# A minibinder's interface with DsrE/TusD

The target is the bacterial sulfurtransferase DsrE/TusD.

Target sequence: MKFAVLVYEGPYNHEASDSAYNFIQAALEKGHECRGIFFYHDGVYNVTKLMDPPQDDRHIANRWSELGAKGIDIVVCIAAAKRRGIVDDVLVDNVRISGLGQLTMMAIEADRMVVFGD

Starting binder: HITMYGDEESFIWNGDPVKARNLRDSPDPRLRDSVEMSVWVPSVKEWRTFIVPREDFEIFLNQ

The predicted pose of the binder on its target:
């Protein structure tokens, strides 16, 4: 099964980031394929390299970057990023900035689309 | 240049049906600048729906 993930909420203060990550890891362990991950709205804050959590807490942006390093297409919405002052230079490695057309393509190509945060 | 004036409108994007419902009358003020965007997925014969800012949807349609 091929799935895509949409994340609407930012890291740490909301469950959506953790729930999405845990869902993806579980689905990959079951042999499912991740078509891509799209960060929209406040979800774009998940992948800034400027976060500096305590050492005993998870580093949310790095774990997204690690998924991108495995070949998963991770897209940060350009419009949402611009509204929030996020430019390419502050994003972690292995993600890319693109537009709503990429979310649309993920939605068409995936067997299932799962949305986290509302 | 496409502008969404109506409460519900249908479009074609790259040959695929797209529709949107305007949320300007939503009781939640955080949604009033958004639309409920739906994309037809032929392989599973379903609509997939997202809430996106109206401005973003209009830019998306005009590409």
């Amino acid at each position: 099964m091929k799935f895509a993930v949409l994340v609407y909420e930012g890291p740490y203060n909301h469950e959506a980031s953790d729930s999405a990550y845990n869902f993806i890891q579980a689905a990959l362990e079951k042999g499912h394929e991740c078509r891509g991950i799209f960060f929209y709205h406040d979800g774009v804050y998940n992948v800034t390299k400027l976060m500096d959590p305590p050492q005993d807490d998870r580093h949310i942006a790095n774990r997204w970057s690690e998924l991108g390093a495995k070949g998963i297409d991770i897209v940060v919405c350009i419009a949402a990023a611009k509204r929030r002052g996020i430019v390419d230079d502050v994003l972690v490695d292995n993600v890319r900035i693109s537009g709503l057309g990429q979310l649309t393509m993920m939605a068409i190509e995936a067997d299932r689309m799962v949305v986290f945060g509302d | 240049h496409i502008t969404m004036y109506g409460d519900e409108e249908s479009f074609i994007w790259n040959g695929d049906p797209v529709k949107a419902r305007n949320l300007r009358d939503s009781p939640d003020p955080r949604l009033r600048d958004s639309v409920e965007m739906s994309v037809w997925v032929p392989s599973v014969k379903e609509w997939r729906t997202f809430i996106v800012p109206r401005e973003d949807f209009e830019i998306f349609l005009n590409q």

All structures and binding changes here are computational predictions, not measurements.

## Binder strands 3 and 4

Would the V41L variant be preferred over the starting binder for engaging the target?

No, the starting binder is predicted to bind better and remains the parent sequence. Its V41, on strand 3, rests against target I108. Leucine may be too long here, but the variant cannot be placed reliably on the target.

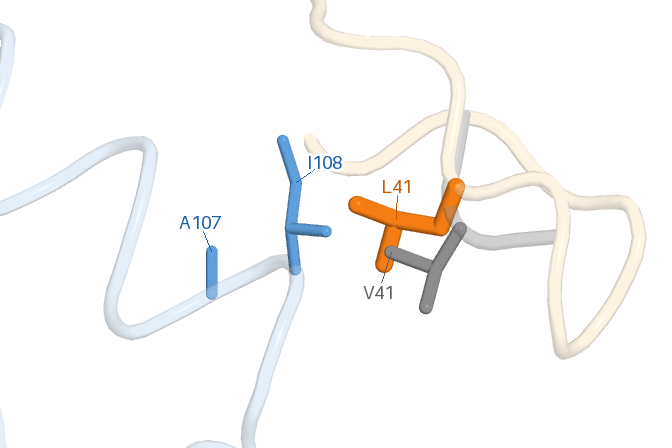
Binder change V41L beside target A107 and I108, with the old side chain gray, the new one orange and target residues blue. Each close-up shows one of several predicted models, with close polar atoms joined by dashes; the discussion ignores those that don't recur across predictions.

Do R48E and F50Y give the target a stronger partner than the parent sequence?

No, a weaker one is predicted. On strand 4, binder R48 hydrogen-bonds to the backbone of target A107, A110 and D111, while binder F50 nestles among target L6, L103, A107 and M113. Glutamate cannot donate those bonds, and tyrosine brings a hydroxyl to a nonpolar patch. Either could be responsible, and the variant's placement is uncertain.

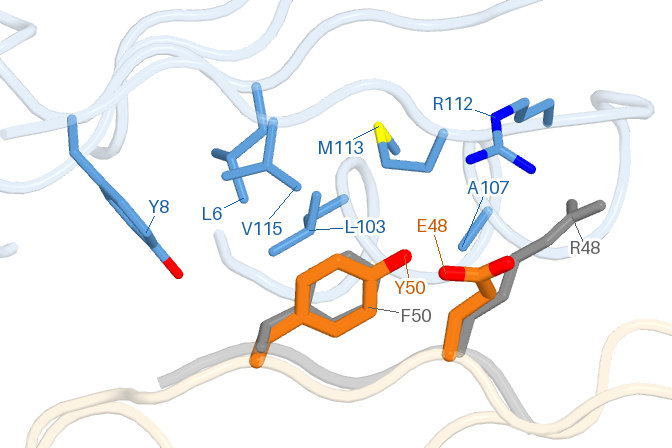
R48E and F50Y near target L6, L103, A107 and M113.

How would you describe the impact of M37S with R48Y on binding?

Strongly negative, the prediction says. Serine probably cannot reach target L100 as binder M37 does from strand 3, and tyrosine is unlikely to reproduce arginine's backbone bonds. No dependable complex emerges, and the two effects cannot be separated.

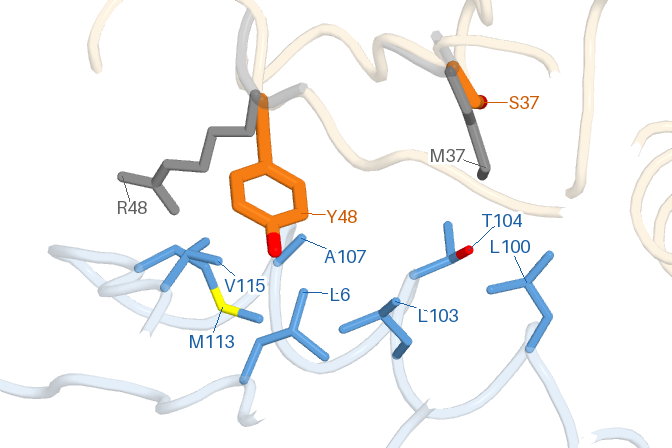
M37S and R48Y, overlaid on the parent's pose, near target L100, T104 and A107.

After M37Y, does the binder hold the target more or less avidly?

Far more avidly, as modelled, and this variant becomes the parent sequence. Where methionine lay against target L100, tyrosine hydrogen-bonds to target T104, suggesting that a ring with a polar tip suits this partly polar spot. Elsewhere, binder S43 and V44 reach target D111 and binder R48 meets target M113, while binder V41 and P53 lose touch with target I108 and R83, respectively.

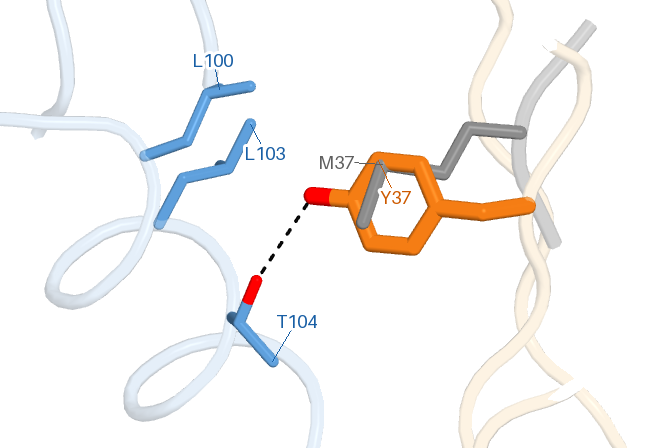
M37Y beside target L100, L103 and T104.

## The periphery and the surface around target Y40

Would the binder bind better or worse after N14K and L61A?

Better, by prediction, and both changes enter the parent sequence. Binder loop residue 14 only grazes target M105 before and after, and binder helix residue 61 has no lasting target contact. Binder V41 and P53 regain their lost contacts, while S43 and V44 loosen from target D111. These shifts do not clearly explain the gain, and neither change can be credited alone.

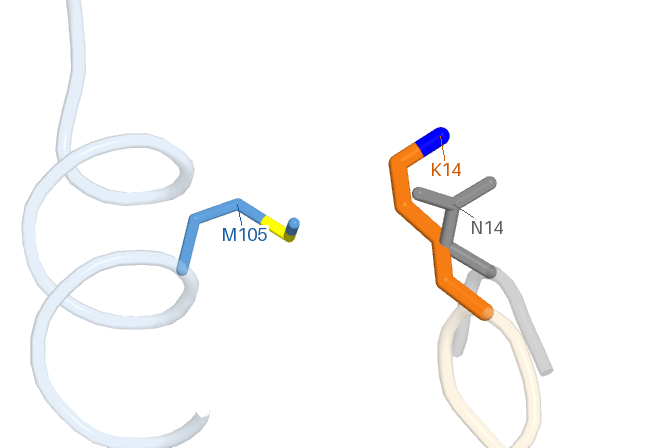
N14K beside target M105.

Would P53L be preferred over the parent sequence?

No, neither is expected to bind better, so proline stays. On strand 4, leucine keeps proline's contacts with target H41 and R83 and adds a backbone hydrogen bond to target Y40. Binder D56 settles against target Y40 and L100, but binder Y37 loses a contact with L100, perhaps cancelling the benefit.

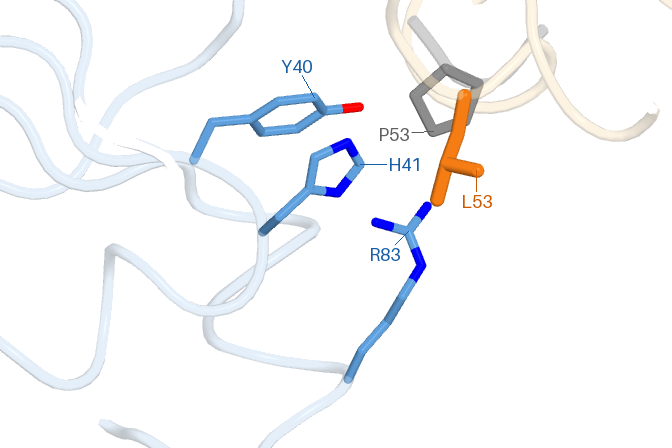
P53L beside target Y40, H41 and R83.

Does P53K give the target a stronger partner?

No, the prediction is an equivalent one. Lysine makes the same contacts as leucine, and binder Y37 again leaves target L100. The position appears tolerant, even of a positive charge near target R83.

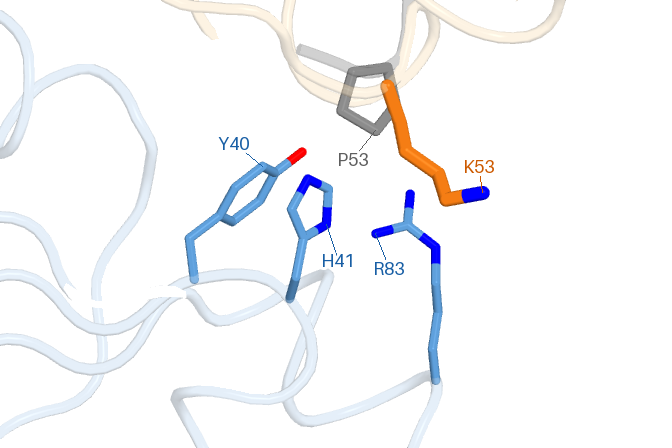
P53K beside target Y40, H41 and R83.

What impact do V52F and P53Y have on binding?

A strongly negative one is computed. Binder V52, on strand 4, fits against target Y40 and L100, and phenylalanine also reaches target L103. Binder Y53 makes the contacts seen with the tolerated leucine and lysine, so crowding at 52 is the likelier cause, though this step does not isolate it.

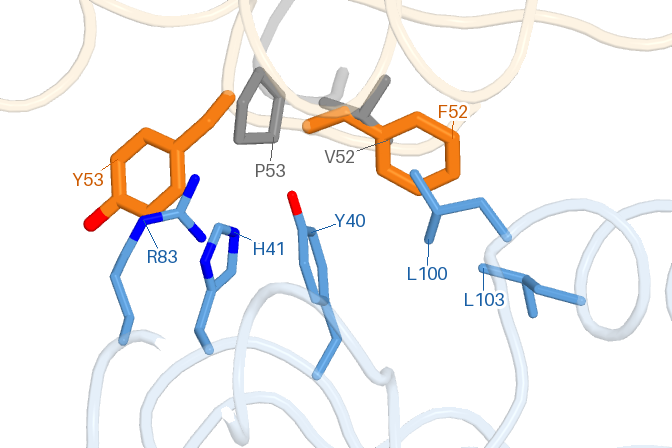
V52F and P53Y near target Y40, H41, R83, L100 and L103.

After W13F and P53I, does the binder bind more or less avidly?

Far less avidly, the model suggests. Binder W13, on strand 1, spans target G101, T104, M105 and I108, and the smaller phenylalanine misses G101. Binder D16 and V39 also lose contact with target I108 and T104, respectively. New backbone bonds from binder I51 and I53 do not rescue the pair. Given the tolerance at 53, losing tryptophan's broad ring probably matters more.

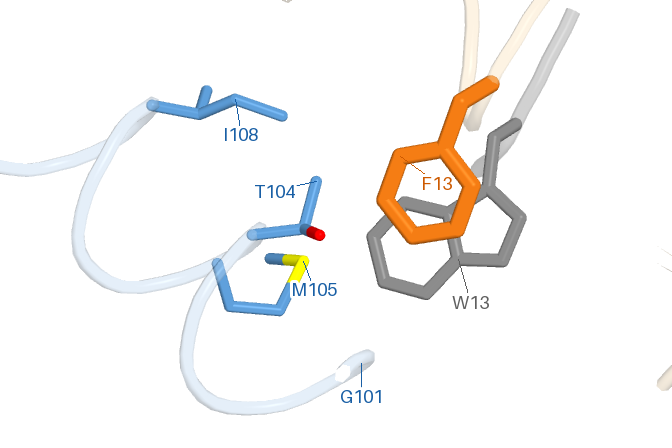
W13F against target G101, T104, M105 and I108.

Would binding be better or worse after V52Y and P53S?

Much worse, according to the prediction. Binder Y52 extends to target L103, while binder S53 bonds through its backbone to target Y40 but leaves H41 and R83. Both aromatic replacements at 52 accompany large losses, suggesting that there is little room for a ring.

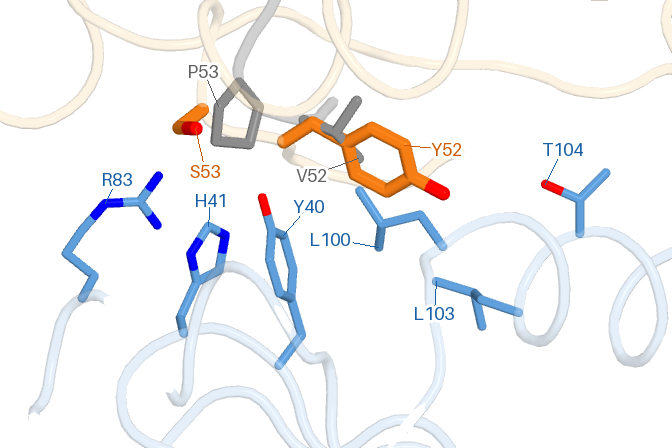
V52Y and P53S near target Y40, H41, R83, L100 and L103.

## Across the binder's sheet, helix and loops

Would T49S be preferred over the parent sequence?

No, their predicted binding is about the same. Neither residue holds a target contact. Side chains alternate along a strand, so binder position 49 probably faces away while 48 and 50 face the target.

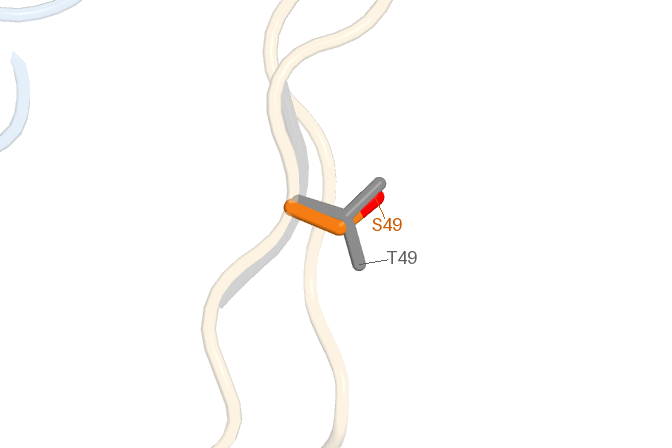
T49S, with no target residue near enough to draw.

Do V39P and F60S make the binder a stronger partner?

No, a far weaker one is expected, with no trustworthy bound arrangement. Binder V39, on strand 3, touches target T104 and I108, and binder F60, on the helix, covers target L100, G101 and T104. Proline may distort the strand and serine gives up a large nonpolar surface, so either could account for the loss.

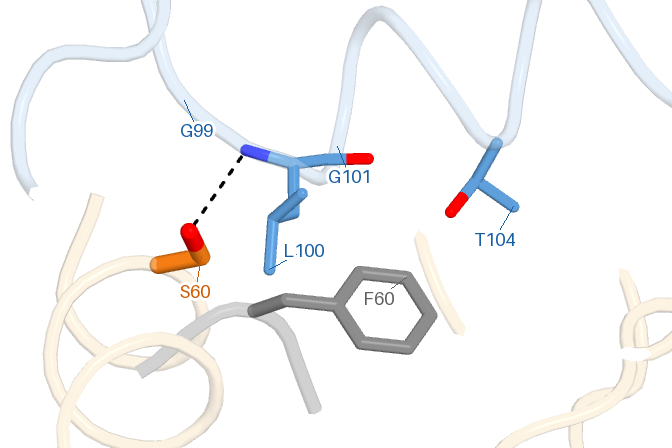
F60S near target L100, G101 and T104.

How would you describe the impact of P53T?

Negligible, as computed. Threonine makes the backbone bond to target Y40 but gives up target H41 and R83, so those contacts seem dispensable.

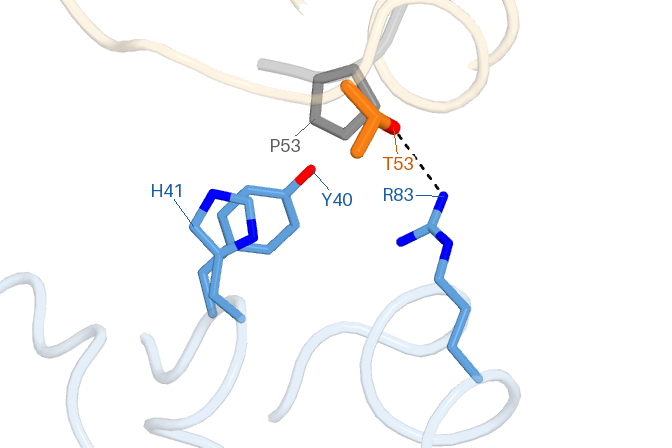
P53T beside target Y40, H41 and R83.

After V41M and V44M, is the target bound more or less avidly?

Less avidly, it seems from the model. Binder residue 41 moves from target I108 to A107 and R112, and binder loop residues S43 and M44 engage target D111. Meanwhile, binder W13 loses target I108, and binder R48 loses its hold on target A107. As V41L also suggests, a longer side chain at 41 may disturb its neighbors, although M44 could contribute.

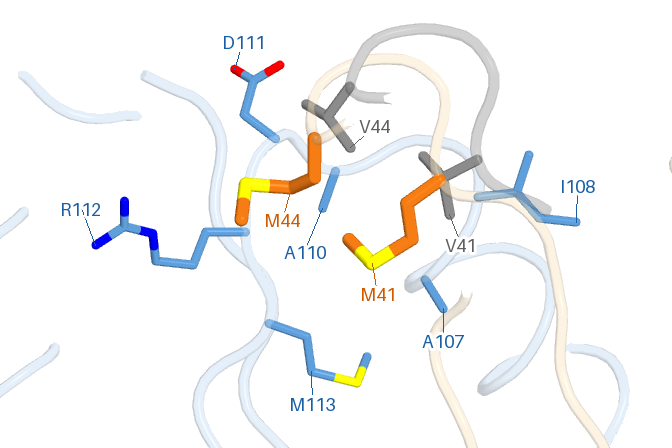
V41M and V44M near target A107, I108, D111 and R112.

Would the binder bind better or worse after K14R?

Neither, as predicted binding is similar. Arginine keeps the loop's positive charge and, like lysine, only brushes target M105.

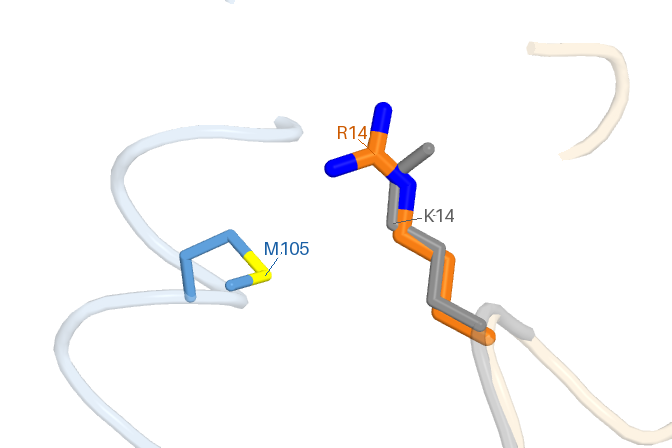
K14R beside target M105.

Would D16Y with P53L be preferred over the parent sequence?

Yes, it is predicted to bind better, and it becomes the parent sequence. Binder L53 repeats its earlier contacts. Because P53L alone is neutral in the same background, the gain points to D16Y, on strand 2. Aspartate and tyrosine both touch target I108, but a ring plausibly suits that nonpolar side chain better than a charge does.

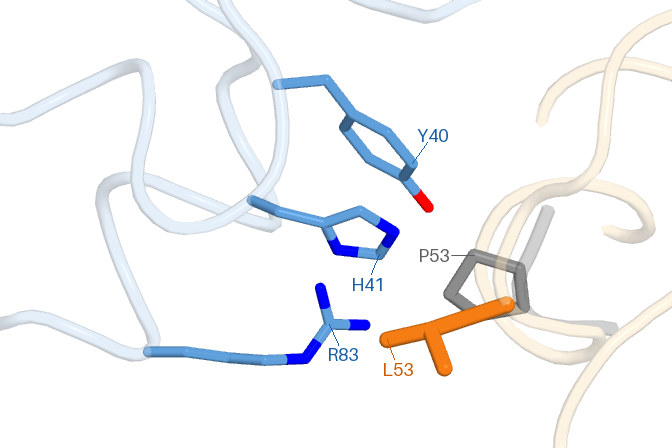
P53L beside target Y40, H41 and R83.

Do Y5E and K45R give the target a stronger partner?

No, an equivalent one is predicted, and neither change is kept. Binder positions 5, in a loop, and 45, on strand 4, have no persistent target contact before or after this step.

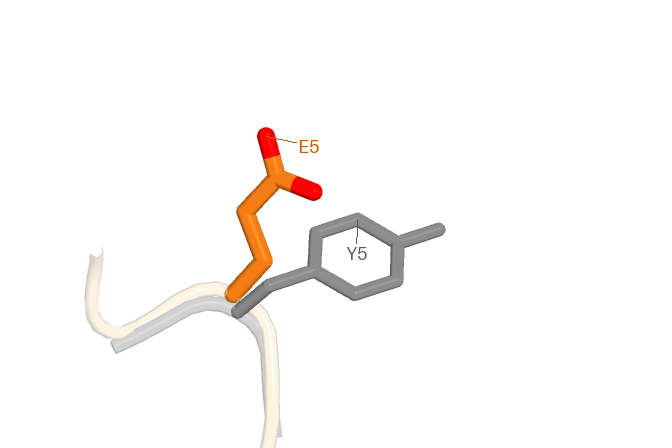
Y5E, with no target residue near enough to draw.

## The whole interface

The best design carries N14K, D16Y, M37Y, P53L and L61A. Its interface is modelled with confidence, and its predicted binding is far better than the starting binder's.

Final binder: HITMYGDEESFIWKGYPVKARNLRDSPDPRLRDSVEYSVWVPSVKEWRTFIVLREDFEIFANQ

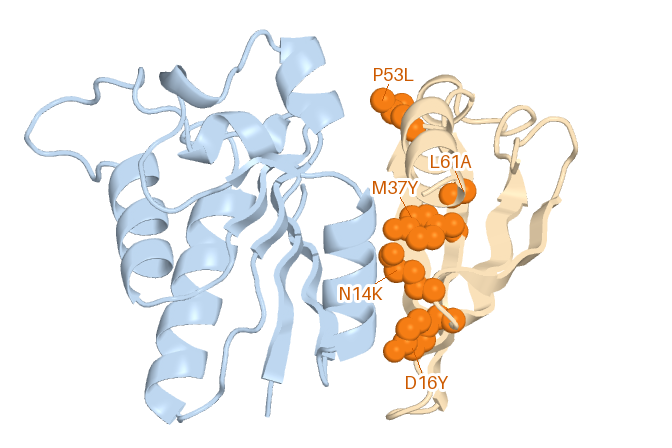
The final complex, with the target pale blue, the binder pale orange and side chains that differ from the start as orange spheres.

The predictions favor a binder that covers the target helix from L100 to I108 with aromatic side chains at binder positions 13, 16, 50 and 60, plus a tyrosine at 37 that hydrogen-bonds to target T104. Compact valines at binder 39, 41 and 52 fill in between. Polar contacts flank this patch: binder R48 bonds to the target backbone, binder E55 and D56 form salt bridges with target R83, and D56 also bonds to target Y40.

Binder position 53 accepts several kinds of side chain, and the changes tried at 5, 45 and 49 make little difference. The predictions disfavor a longer residue at 41. On the less direct evidence of paired changes, they also argue against rings at 52, proline at 39, smaller residues at 13, 37 or 60, and replacing R48 or F50.